Biochemist: How does a small helical binder cover a patch of leucines and aromatic rings while accommodating the lysines along its rim? That is the problem posed by this site on a bacterial DUF6922 domain-containing protein.

The target sequence is: MTFPPAVRACLWSYAVSALDIERDRTLIITNVLNYGTKEATKWLFSQYSARQIAAVVQKPLPGRWDKKSLALWALLFGVTPELRGRFSDAYALRSIG

The starting 65-residue minibinder is: MSREEFREWAALFAEVYKKNAPGPMTRAEAERIFNLMMAGEDVSPGEAEERVDEIVEIWEAVRRQ

Folding the sequences together gives this model.
């Protein structure tokens, strides 16, 4: 499967040729929402439904999200991310000032 | 971030918000979006107000489509 250059830039740590757009959707959505350019993000919405993307934001992969990116996309989709104690503790530790 | 880039992102965010939010974007929400977009940027209060106005303006334009 071939991804646009802007999307491949978000998947730098993966063997892109081995990725499947359906099987690996959670990973692809997560990386594009965290690191993607406007072009990569537009591609994302052309490939997946808003519901599919919102579901990933609602159940964020632990340790994979920039805090600001998660807050932004949660606001835009009107969802409250499900944060577990350990996940929430990890964010809290990074945010304790 | 350039003003052109800011407006392009704001337009994309407005389209997402329109499809998923139950009602119009409030100014408080536009302020939150601005702060998340510009986190860590040194922006004067006057410029911040202008940028938030732009988000509201762009949202209204997108909503009419």
């Amino acid at each position: 499967m071939t991804f646009p250059p802007a999307v491949r830039a978000c998947l730098w740590s993966y063997a892109v040729s081995a990725l499947d757009i359906e099987r690996d959707r959670t990973l692809i959505i997560t990386n594009v929402l965290n690191y993607g350019t406007k072009e990569a993000t537009k591609w994302l919405f052309s490939q997946y439904s808003a519901r599919q993307i919102a579901a990933v934001v609602q159940k964020p992969l632990p340790g994979r999200w920039d805090k600001k990116s998660l807050a932004l996309w949660a606001l835009l989709f009107g969802v409250t991310p499900e944060l577990r104690g350990r996940f929430s503790d990890a964010y809290a530790l990074r945010s304790i000032g | 971030m350039s003003r052109e880039e800011f407006r392009e992102w704001a337009a994309l965010f407005a389209e997402v918000y329109k499809k998923n939010a139950p009602g119009p974007m409030t100014r408080a929400e536009a302020e939150r979006i601005f702060n998340l977009m510009m986190a860590g940027e040194d922006v004067s209060p006057g410029e911040a107000e202008e940028r938030v106005d732009e988000i509201v303006e762009i949202w209204e334009a997108v909503r009419r489509q």

Structural biologist: The structures and binding effects here are all computed, and only experiments could confirm them. Each variant is compared with the parent sequence, the best design up to that point.

Biochemist: What does L36F do in the binder's second helix?

Structural biologist: It is predicted to be deleterious. L36 rests against target A71 and L72, whereas phenylalanine keeps only L72, and binder A39 loses target K68. The ring probably fits this spot less well, so leucine stays.

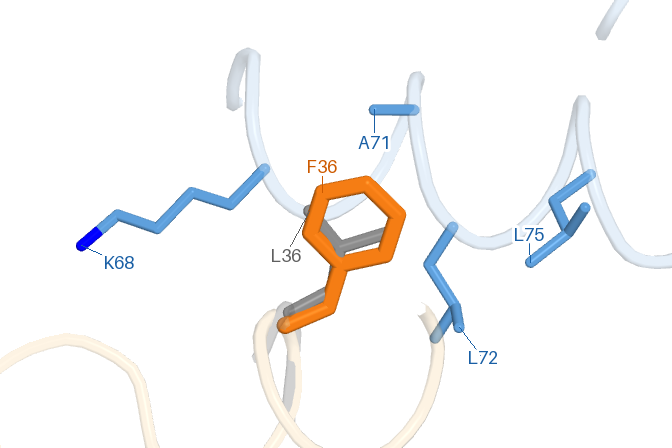
L36F beside target K68, A71, L72 and L75, with the old side chain gray, the new one orange and target residues blue. Only one of the repeated predictions is pictured each time, with dashes for its possible hydrogen bonds; the discussion ignores those that don't recur across predictions.

Biochemist: And Y17S, in the first helix?

Structural biologist: The modelled interface deteriorates. Tyrosine lies against target L76, which serine hardly reaches, presumably leaving that hydrophobic side chain less covered.

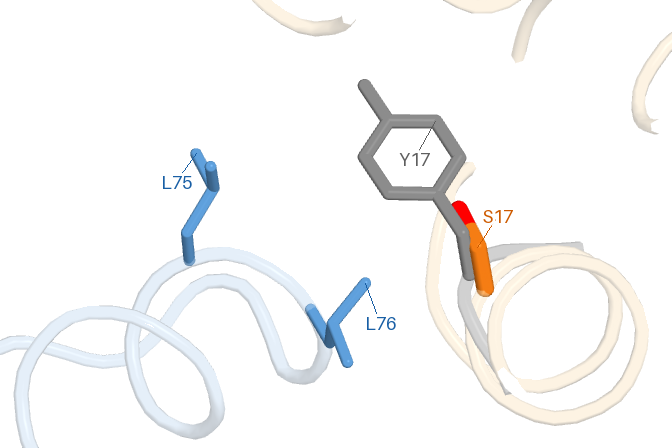
Y17S near target L75 and L76.

Biochemist: What about E29T in the second helix?

Structural biologist: That is computed to be favorable. Glutamate only grazes target L75, while threonine settles against it. A small, uncharged side chain bearing a methyl group plausibly makes a better neighbor for leucine. E29T enters the parent sequence.

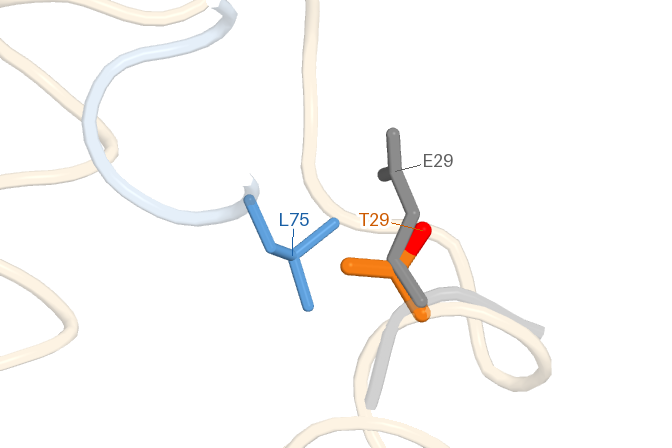
E29T next to target L75.

Biochemist: How does F13Y+R32S fare?

Structural biologist: It is predicted to be neutral and is not kept. In the first helix, tyrosine preserves the phenylalanine's contacts with target L72, W73 and L76. In the second, serine largely gives up the arginine's contact with target L75. Both seem tolerated, though opposing effects could cancel.

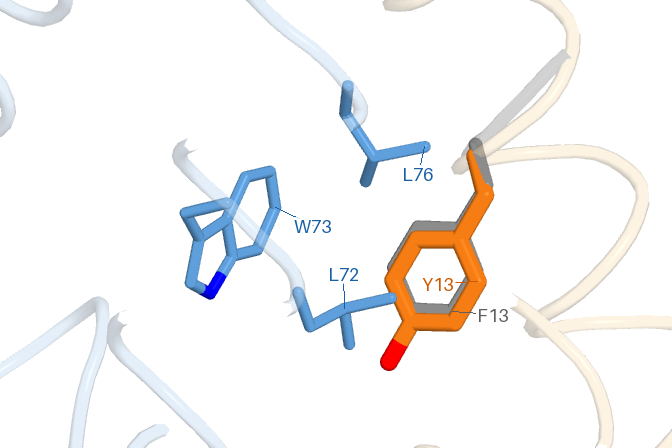
F13Y among target L72, W73 and L76.

Biochemist: What happens with F13I?

Structural biologist: The modelled interaction gets weaker. Isoleucine retains target L76 but loses L72 and W73, and binder I33 also parts from target L72. A shorter, branched side chain apparently cannot span what the ring does.

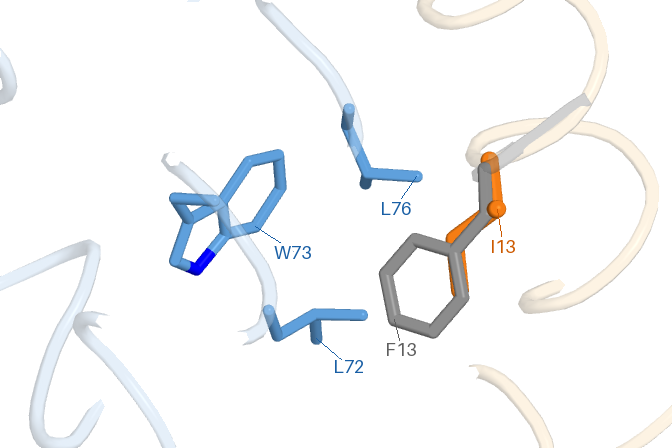
F13I with target L72, W73 and L76.

Biochemist: And F13M+G40Y?

Structural biologist: The modelled interface holds about level, so the parent sequence stands. Methionine keeps target L72 and L76 but misses W73, while binder V16 loses W73 and binder I33 loses L72. In a binder loop, where glycine has no steady partner, Y40 hydrogen-bonds to target D66 and leans on D66 and K68. That gain may offset the losses, but neither mutation is seen alone.

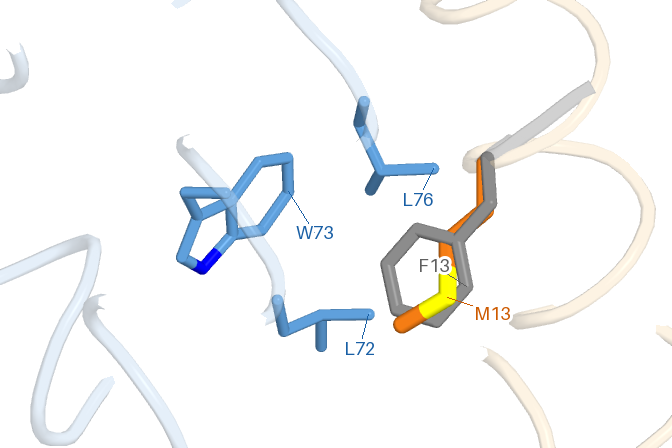
F13M alongside target L72, W73 and L76.

Biochemist: What comes of W9Q+F13V, both in the first helix?

Structural biologist: The pair is predicted to be strongly deleterious. W9 lies across target T37, K38 and T41, whereas glutamine merely brushes K38. Valine holds target L76 but loses L72 and W73. Removing both rings probably uncovers much of the buried surface, though their shares of the damage cannot be separated.

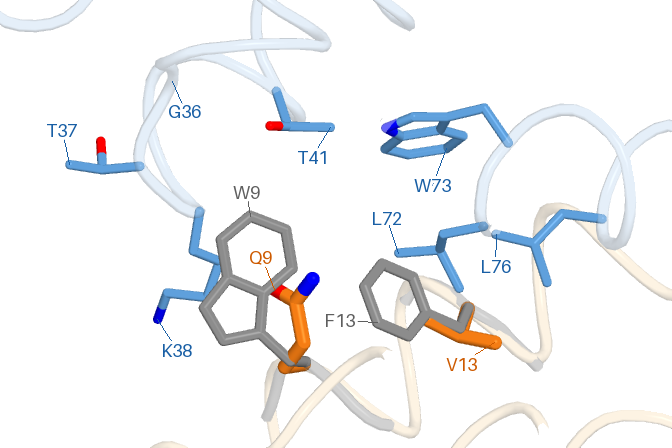
W9Q+F13V with target T37, K38, T41, L72, W73 and L76.

Biochemist: Further along that helix, what does V16Y do?

Structural biologist: The modelled interface deteriorates sharply. Valine nestles among target F45, W73, L76 and F77. Tyrosine keeps F45 and W73 and reaches T41, but abandons L76 and F77. I infer that this hydrophobic hollow is too tight for a long ring with a polar tip.

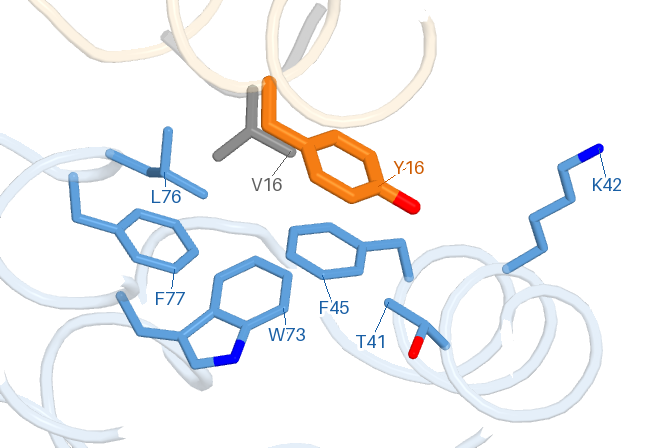
V16Y amid target T41, F45, W73, L76 and F77.

Biochemist: How about the charge reversal E8K?

Structural biologist: It is computed to be unfavorable. Either side chain reaches from the first helix to target K38, so the likely cause is electrostatic: a positive charge replaces a negative one beside a lysine.

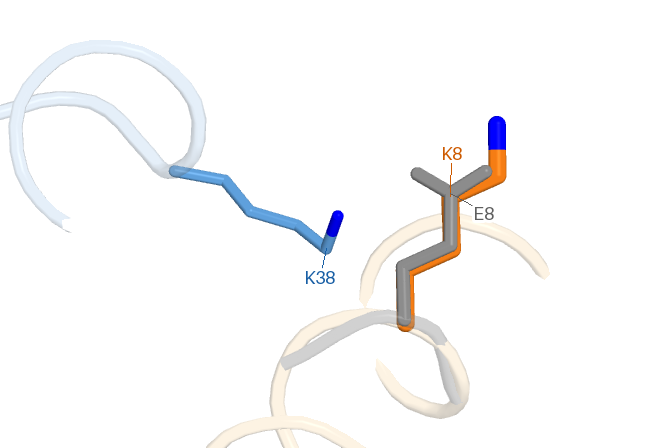
E8K opposite target K38.

Biochemist: And I33Y in the second helix?

Structural biologist: The modelled interaction gets much weaker. In the parent sequence, I33 meets target L72, L75 and L76, but tyrosine meets only L72. This leucine cluster appears to suit an aliphatic side chain better than a bulky phenol.

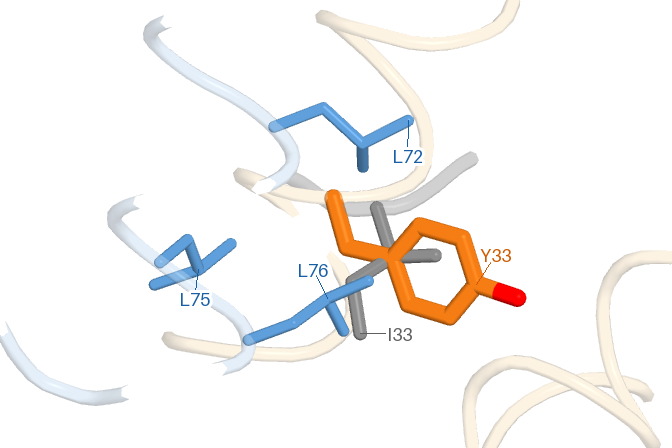
I33Y beside target L72, L75 and L76.

Biochemist: What does Y17H+I33V give?

Structural biologist: This variant is predicted to be deleterious. Histidine maintains the tyrosine's contact with target L76, while valine, a carbon shorter than isoleucine, keeps L72 but loses L75 and L76. That points toward binder position 33, although the more polar histidine could contribute.

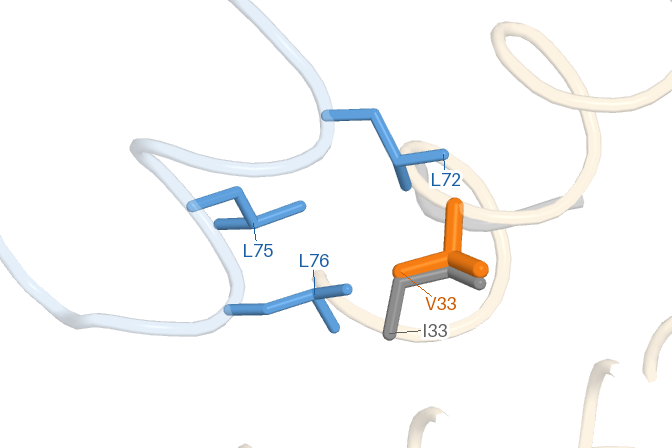
I33V near target L72, L75 and L76.

Biochemist: What about K19E+A21V?

Structural biologist: The modelled interface improves, and both mutations join the parent sequence. Binder position 19, in the first helix, has no steady target contact before or after. In the following loop, A21 skims target L76, while V21 lightly brushes L75, L76, F77 and G78. Binder Y17 gains target L75, but binder V16, T29 and I33 lose W73, L75 and L72, respectively. These mixed changes do not clearly explain the gain. Broader coverage by valine might help, as might a more negative binder.

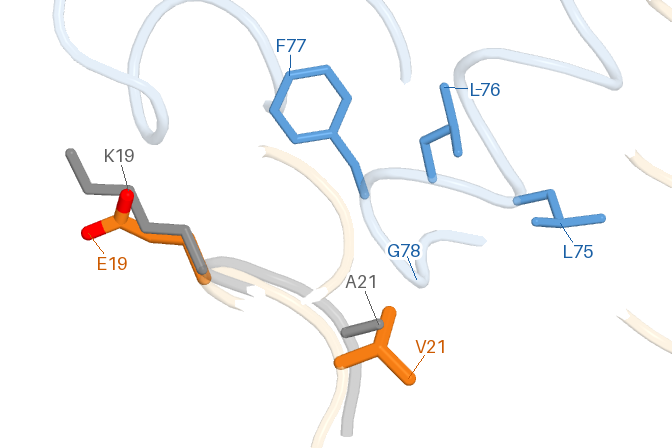
K19E+A21V with target L75, L76, F77 and G78.

Biochemist: How does L12I in the first helix compare?

Structural biologist: It is predicted to be neutral. Leucine contacts target T41, K42 and W73, while isoleucine contacts K38 and K42. The exchange of partners seems roughly even, and L12 stays.

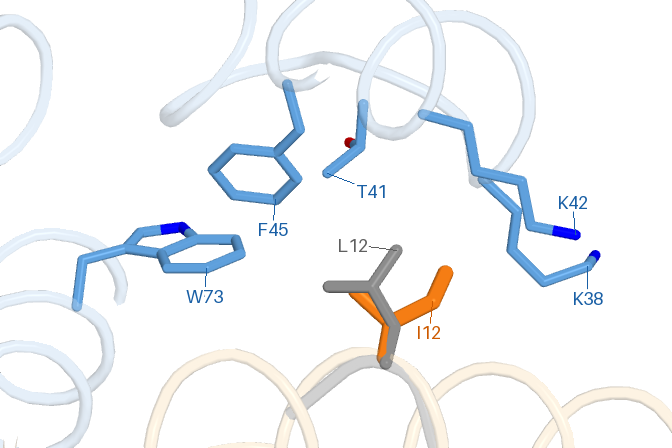
L12I among target K38, T41, K42, F45 and W73.

Biochemist: And V56L in the third helix?

Structural biologist: Predicted binding is essentially unchanged. Neither side chain steadily engages the target, and the mutation is not carried forward.

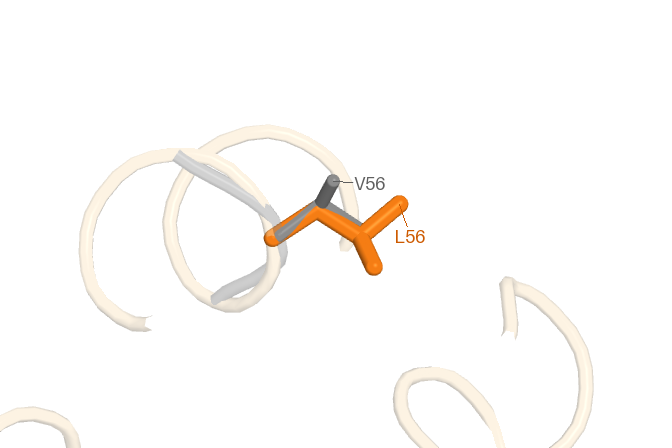
V56L, with no target residue close enough to draw.

Biochemist: What is the effect of F13L+V21A?

Structural biologist: Together they are computed to be unfavorable. Leucine still reaches target L72, W73 and L76, while alanine shrinks the loop's light contact to L76 alone. Binder V16 regains target W73, and binder T29 regains L75. The cost could come from undoing A21V, from losing the flat aromatic face, or from both.

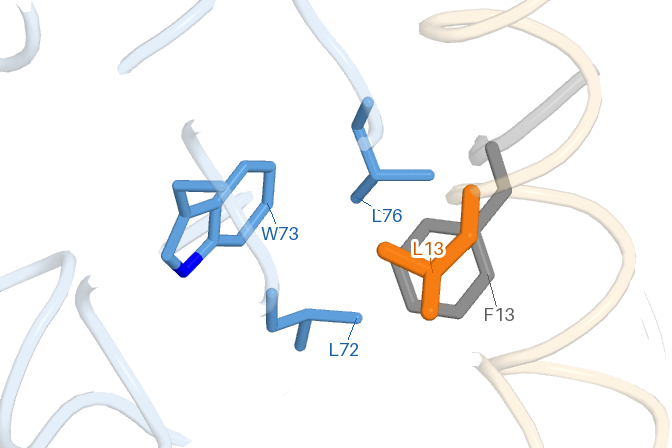
F13L next to target L72, W73 and L76.

Biochemist: What does V52I do?

Structural biologist: The modelled interaction is about as strong as before. This third-helix position makes no lasting target contact with either residue, so valine remains.

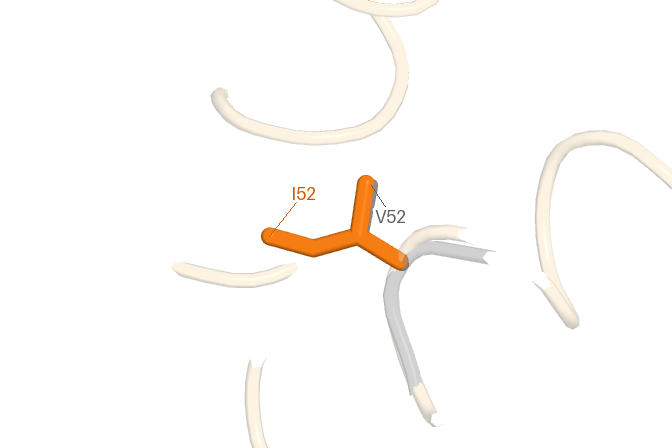
V52I, with no target residue near enough to show.

Biochemist: And A11L in the first helix?

Structural biologist: It is predicted to be neutral and is left out. Neither alanine nor leucine has a steady target partner. Elsewhere, binder T29 picks up target L75 and binder L12 loses target K42, with no evident net effect.

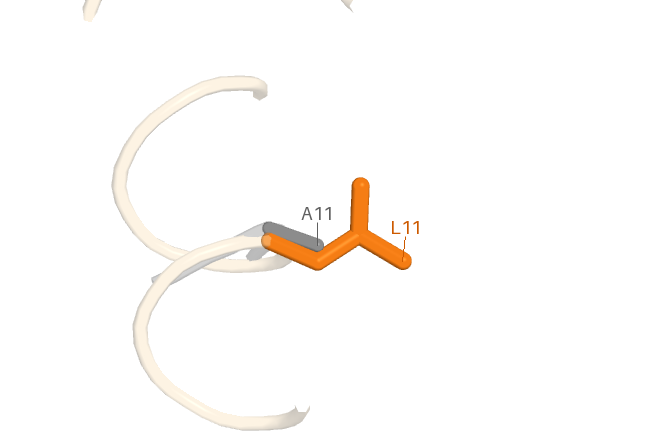
A11L, with no target residue within drawing range.

Biochemist: Which design comes out best overall?

Structural biologist: The one carrying K19E+A21V+E29T. It is computed to be far more favorable than the start, and its interface is confidently predicted, including a salt bridge from binder E8 to target K38.

Its sequence is: MSREEFREWAALFAEVYKENVPGPMTRATAERIFNLMMAGEDVSPGEAEERVDEIVEIWEAVRRQ

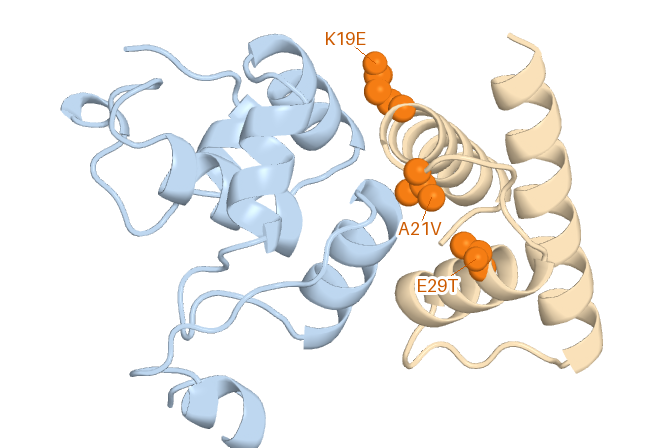
The whole final complex, with the target pale blue, the binder pale orange and the K19E+A21V+E29T side chains as orange spheres.

Biochemist: So what does this target want from a binder?

Structural biologist: The predictions favor a closely fitted hydrophobic face built from the first two helices. On the first, binder W9 covers target T37, K38 and T41, although its value is never isolated. Position 12 accepts leucine or isoleucine, and position 13 favors an aromatic ring spanning target L72, W73 and L76. Compact V16 suits the hollow by target F45 and F77, and large Y17 covers target L75 and L76. On the second helix, aliphatic I33 and L36 meet the target's leucine cluster.

At the rim, the predictions favor acidic E8 opposite target K38, threonine over glutamate at binder position 29, and E19 with V21 as a pair. They argue against lysine at binder position 8, rings in place of V16, I33 or L36, short branched residues at 13, and serine at 17. The hydrophobic swaps at 11, 52 and 56, off the contact surface, bring no predicted gain.